# Side-chain replacements in a nanobody directed at a DUF3969 family protein

Target, a DUF3969 family protein from Marininema halotolerans: MKIEVNKKVEMEQLSLVICIGLLQAFKEGALTLEEIEQYFFSPYTAKKLEQIGLDKKITDIVWMGCELEDIASLIPGELNNEISSLINVSLKEIDKIKNKQLPDKLLR

Starting binder, a nanobody (VHH) of 114 residues: QVQLVESGGGLVQAGGSLRLSCAASGSIASFFIAGWYRQAPGKQRELVAAITRRGRIFYADSVKGRFTLSRDNAKNTVYLQMNSLKPEDTAVYYCNVRDDREYWGQGTQVTVSS

Structure prediction before any mutation:
């Protein structure tokens, strides 16, 4: 399966949707921390999005997601609060960047 | 082989200040997780303050506004500035540093007298 996104605004929207989906799945125990890191919350992903030129607020969310491992090990009692905060920030950023046109279909 | 050198502990009167230092010697990643934990006699070790790889800082509620954590990446050193010290802050303070491996200091005694 291949997903293709060519417009910056759609890349930003999709990146935030991916963040929300992975964070919610982790929060509900459907995915592990290692799985969401492998999918999206890694320095590799954050650097790729920066190279593409996505808005810093979005790449910062990915960087903050990379810190969930640190939070889980150092201050595990704060983990759920951080997951919820990242979901809320991601939803807020989607609301700010609403596309004026419908996005293109993702599957190619 | 990373060794942590802790310093700055000691005896101080209530209301006083101390600055703890924790220097990592040896080969450590350029960005590291660090924190200070403390353990009073008969109590469990508790987090005091921690800094993530990206520089985000967390404090225990009991020390917020009084303690300040900082990190000097060029010197691989973490500092804990402790102001307005209280007798309840009396404990052994341990430095914890993490990159791919976790390292603990030997601990430094902080004693706050009334």

The site considered here is a mostly helical surface of the target, comprising Pro43 and residues between Trp63 and Glu82, where acidic and hydrophobic side chains lie together. Residues are numbered sequentially along each chain, not by an antibody scheme. Every structure and binding outcome below is computed, and none has been measured.

Each mutant is built on the running best and compared with it. That role first falls to the starting nanobody, which has no reliably modelled position on the target.

## The three CDR loops

The first mutant combines T52K and R56K in CDR2 with N96I in CDR3, and its predicted affinity for the target decreases. Lysine adds a positive charge at 52 and retains one at 56, while isoleucine removes a polar group at 96. Neither design docks convincingly, so contacts offer no explanation.

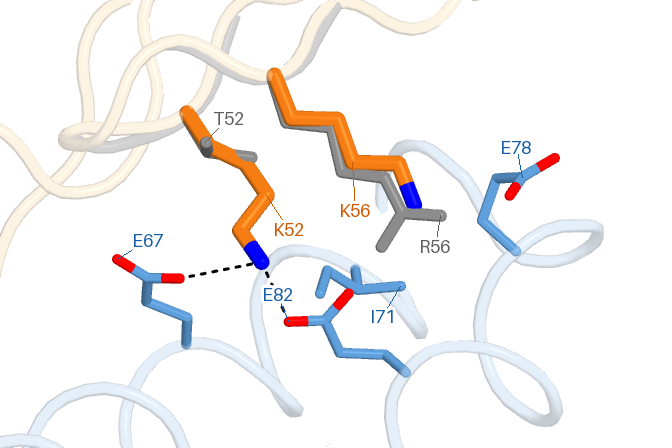
T52K and R56K near target Glu67, Ile71, Glu78 and Glu82, with the old binder laid onto the new pose; in close-ups, old side chains are gray, new ones orange and target residues blue. Here and below, any dashes link polar atoms that lie close in one sampled model; the text goes by what most predictions agree on, which may be fewer bonds.

The next, with I33L in CDR1 and R54N and G55A in CDR2, is a predicted regression from the running best. It reshapes a hydrophobic side chain, removes a charge and restricts a flexible glycine. The placement remains uncertain, and the three effects cannot be separated.

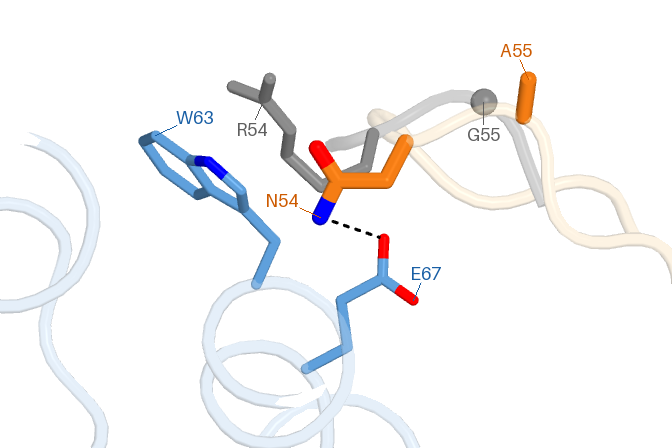
R54N and G55A with target Trp63 and Glu67.

With F58R in CDR2, the binder is expected to bind less readily. Arginine might seem suited to an acidic target, but it costs an aromatic ring, and no dependable complex emerges to show which matters.

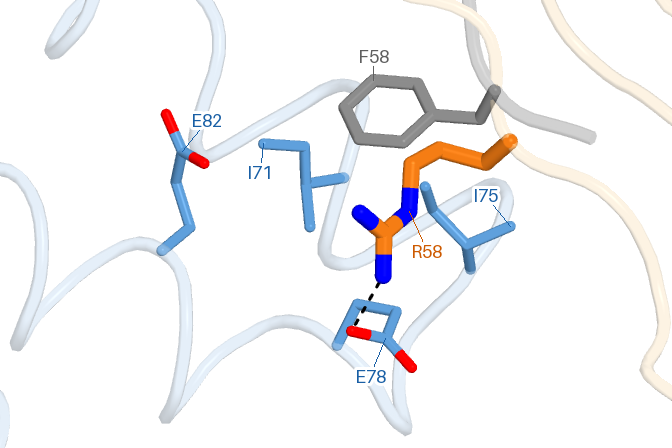
F58R with target Ile71, Ile75, Glu78 and Glu82.

Where R98D is made in CDR3, predicted affinity is roughly preserved. Reversing this charge leaves the binder without a settled position, and the replacement is not kept.

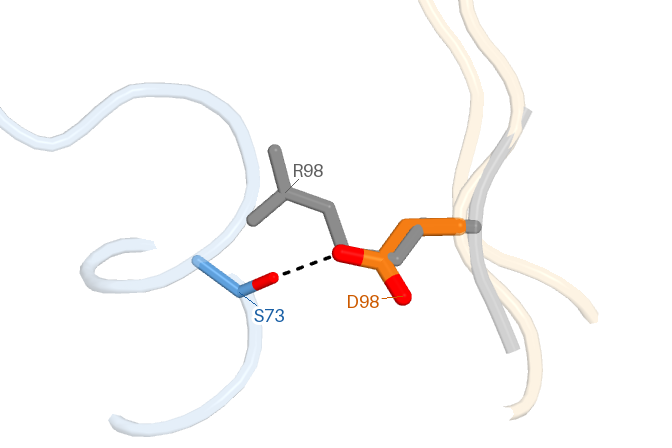
R98D near target Ser73, with the old binder laid onto the new pose.

For R53Y in CDR2, the computed effect on binding is unfavorable. An aromatic ring takes the place of a positive charge, again with no trustworthy contacts to interpret.

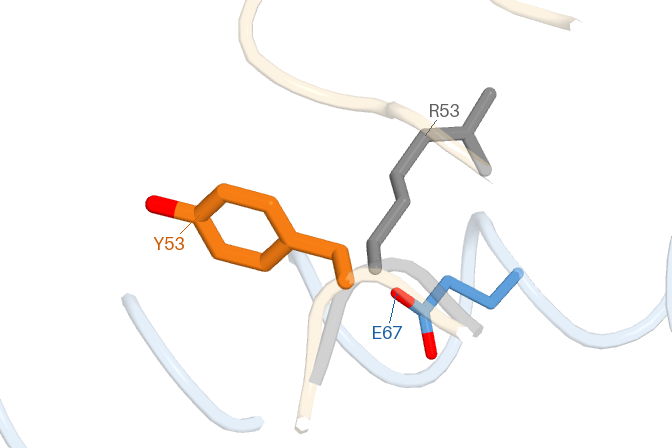
R53Y near target Glu67, with the old binder laid onto the new pose.

There is reason to expect that G55V, also in CDR2, makes binding weaker. Glycine permits backbone angles that branched valine disfavors, so the loop may be strained, although the uncertain docking cannot confirm this. The starting nanobody remains the running best.

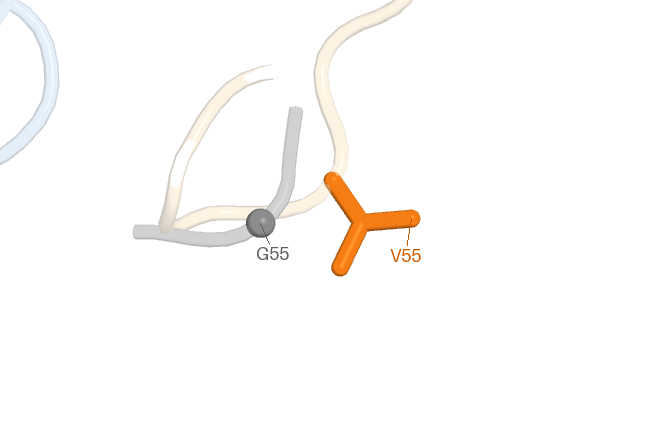
G55V, with no target residue close enough to be drawn.

## Binder position 52 and its neighbors

The T52F mutant's predicted affinity increases. Threonine at this CDR2 position has no assignable contacts, whereas phenylalanine lies against target Asp70, Ile71, Leu74 and Ile75 in a well-defined complex. Its broad, nonpolar ring plausibly anchors the loop by covering the three aliphatic side chains. T52F is carried forward.

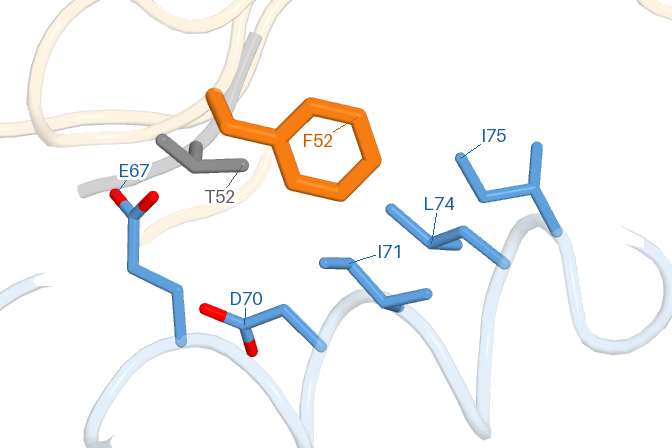
T52F with target Glu67, Asp70, Ile71, Leu74 and Ile75.

I33Y in CDR1 is predicted to be a large regression. In the running best, the binder's Ile33 rests against target Asp70 and Leu74, two residues that Phe52 also touches. With tyrosine the complex is no longer well defined, perhaps because the larger ring crowds this shared space.

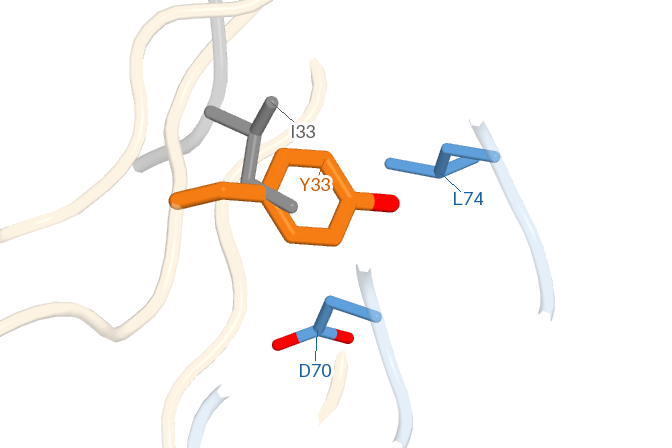
I33Y with target Asp70 and Leu74.

Carrying R53Y, R54M and R56N, the binder is modelled as binding less readily. Beforehand, its Arg53 forms a salt bridge with target Asp70. Arg54 lies along Trp63 and Glu67, with a backbone hydrogen bond to the latter, and Arg56 touches Ile71 and pairs with Glu82. The mutant has no reliable placement. Removing three positive charges opposite an acidic surface is a likely cause, but no single replacement can be blamed.

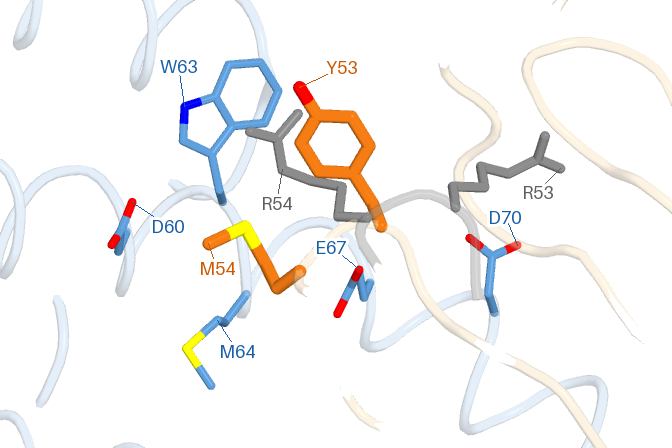
R53Y and R54M with target Asp60, Trp63, Met64, Glu67 and Asp70.

Where F52L is made, computed affinity slips. Leucine touches target Glu67 and Ile71 but gives up the ring's contacts with Asp70, Leu74 and Ile75. A new salt bridge between the binder's Arg54 and target Asp60 apparently does not compensate. Hydrophobicity alone therefore seems insufficient at 52, where the reach of the ring also counts.

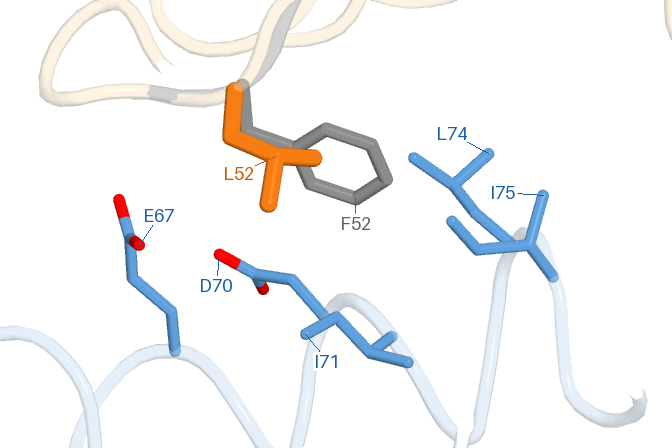
F52L with target Glu67, Asp70, Ile71, Leu74 and Ile75.

## Binder positions 53 and 54, with nearby side chains

Evaluated alone, R54N is strongly unfavorable for predicted binding. Arginine's long side chain lies against target Trp63 and Glu67, and with asparagine the binder loses its defined position. A short, polar amide probably offers too little surface to cover the tryptophan.

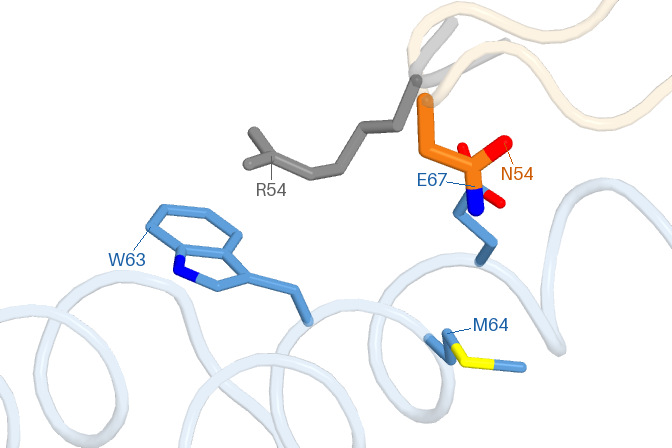
R54N laid onto the earlier design's pose, with target Trp63, Met64 and Glu67.

R53H, R54N and F58V together are expected to make binding much weaker. They alter the residues that pair with target Asp70, cover Trp63, and touch Ile75 and Glu78, respectively, and no credible complex remains. R54N has a similar effect alone, so this mutant says little about the other two.

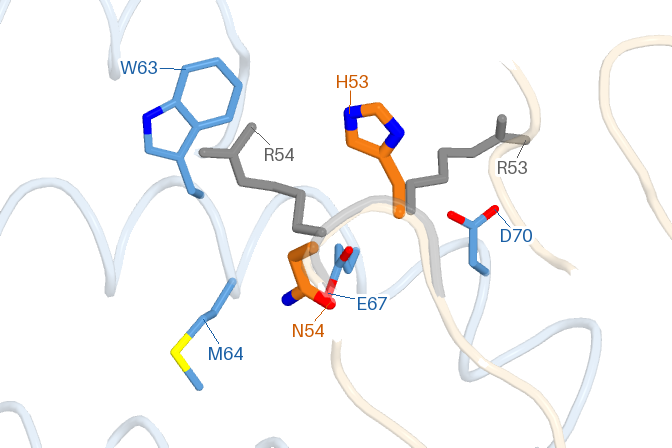
R53H and R54N laid onto the earlier design's pose, with target Trp63, Met64, Glu67 and Asp70.

The I33N mutant's predicted affinity decreases sharply, and its docking becomes uncertain. Asparagine is close to isoleucine in size but puts a polar group where a nonpolar one meets target Leu74 and Asp70. Taken with I33Y, this suggests that position 33 needs both modest bulk and hydrophobic character.

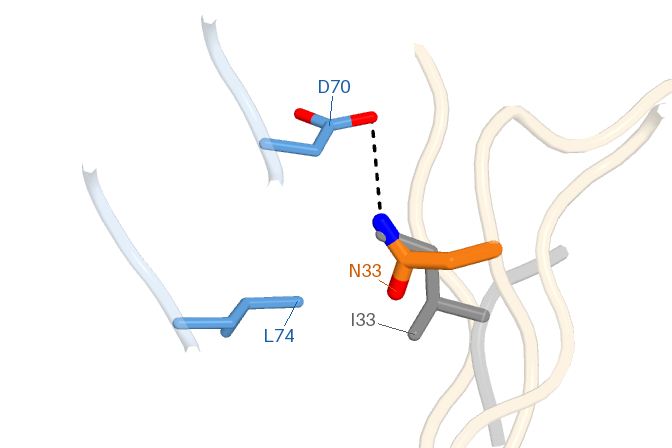
I33N with target Asp70 and Leu74.

R53Y, now made alongside Phe52, is a large predicted regression from the running best. Tyrosine cannot reproduce the arginine's salt bridge to target Asp70, and the model no longer places the binder with confidence. That charge pair appears important for holding the loop in place.

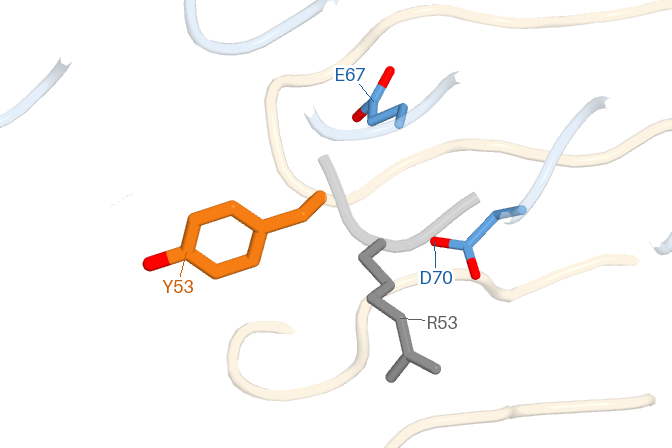
R53Y with target Glu67 and Asp70.

With R54Y, the binder is predicted to bind much more readily. Tyrosine retains arginine's contacts with target Trp63 and Glu67, including the backbone hydrogen bond, and also reaches Pro43 and Cys66. The binder's Gly55 and Arg56 gain backbone hydrogen bonds to Glu67, and Arg56 also settles against it.

The ring likely fills this largely nonpolar corner better than arginine and seats the whole loop more closely. Since asparagine and tyrosine both remove the charge, with opposite results, position 54 seems to depend on packing surface more than on charge. R54Y joins T52F in the running best.

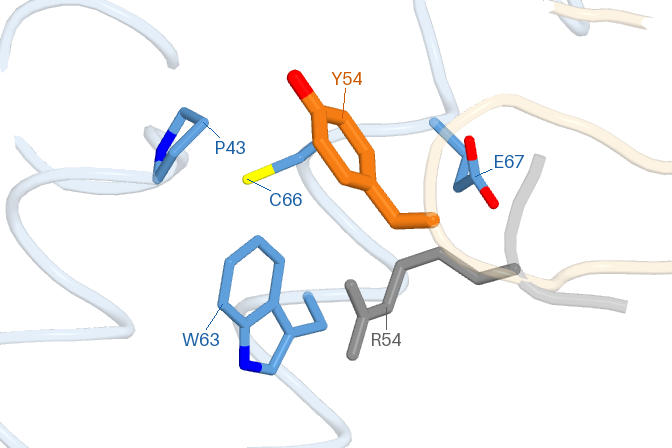
R54Y with target Pro43, Trp63, Cys66 and Glu67.

## The length of CDR2 and the flanking loops

Where F58R is made in this background, predicted affinity falls steeply. The binder's Phe58 rests on target Ile75 and Glu78, while arginine trades those contacts for a salt bridge to Glu82. Elsewhere, binder Leu47 meets Ile75, Arg53 packs against Asp70, and Arg56 pairs with Glu67.

However, binder residues 53, 55 and 56 all lose their backbone hydrogen bonds to Glu67. The added charge pairs seem a poor exchange for the ring's packing and this network, although the network cannot explain the same replacement's result in the starting nanobody.

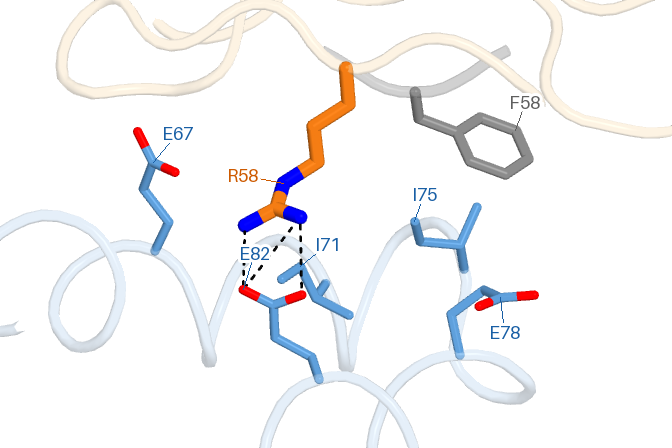
F58R with target Glu67, Ile71, Ile75, Glu78 and Glu82.

The combination of F52I, R53K and Y54Q is computed to be strongly unfavorable, and leaves no dependable complex. It removes the rings that cover target Ile71, Leu74 and Ile75 on one side and Pro43, Trp63 and Cys66 on the other. Lysine keeps the charge opposite Asp70, but whether it could substitute for arginine alone is unresolved.

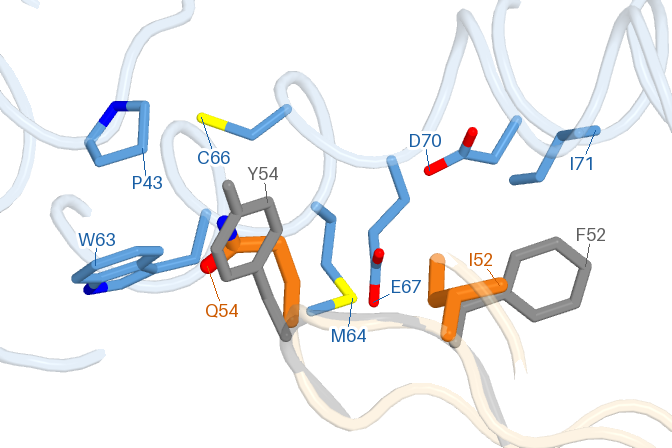
Y54Q and F52I laid onto the earlier design's pose, with target Pro43, Trp63, Met64, Cys66, Glu67, Asp70 and Ile71.

There is reason to expect that F31P in CDR1, R56W in CDR2 and R98K in CDR3 together make binding stronger. Position 31 has no persistent target contact as either residue, and lysine at 98 touches target Leu74 as arginine does.

At 56, tryptophan gives up the salt bridge to target Glu82 but still touches Glu82 and Glu67, keeps the backbone hydrogen bond, and adds Met64, Ile71 and Ile75. This broader nonpolar coverage is a plausible source of the gain, though no mutant isolates it. All three replacements are carried forward.

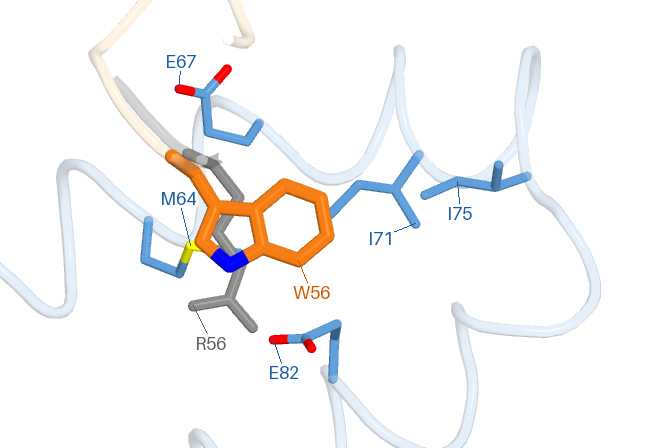
R56W with target Met64, Glu67, Ile71, Ile75 and Glu82.

## The complete interface

The best design overall carries F31P, T52F, R54Y, R56W and R98K. It has a confidently modelled interface and is predicted to bind far better than the starting nanobody.

Final binder: QVQLVESGGGLVQAGGSLRLSCAASGSIASPFIAGWYRQAPGKQRELVAAIFRYGWIFYADSVKGRFTLSRDNAKNTVYLQMNSLKPEDTAVYYCNVKDDREYWGQGTQVTVSS

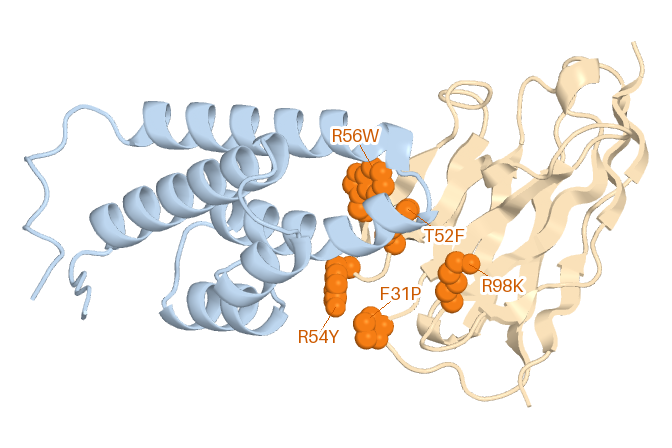
The whole final complex, with the target pale blue, the binder pale orange and side chains that differ from the start shown as orange spheres.

Although the site is rich in acidic residues, the predictions favor a CDR2 that presents aromatic rings to the nonpolar surface between them. Binder Phe52 covers target Ile71, Leu74 and Ile75, Tyr54 covers Pro43, Trp63 and Cys66, and Phe58 meets Ile75 and Glu78. Trp56 fits the same pattern over Met64, Ile71 and Ile75, with support only from a combined mutant.

The models also favor specific polar contacts: arginine at binder position 53 opposite target Asp70, and backbone hydrogen bonds from residues 53 through 56 to Glu67, with glycine retained at 55. Outside CDR2, they prefer a compact hydrophobic residue at 33, beside Asp70, and accept arginine or lysine at 98 against Leu74.

The predictions argue against smaller side chains at 52, short polar ones at 33 or 54, and tyrosine at 33 or 53. They also disfavor giving up the ring at 58 for an extra salt bridge.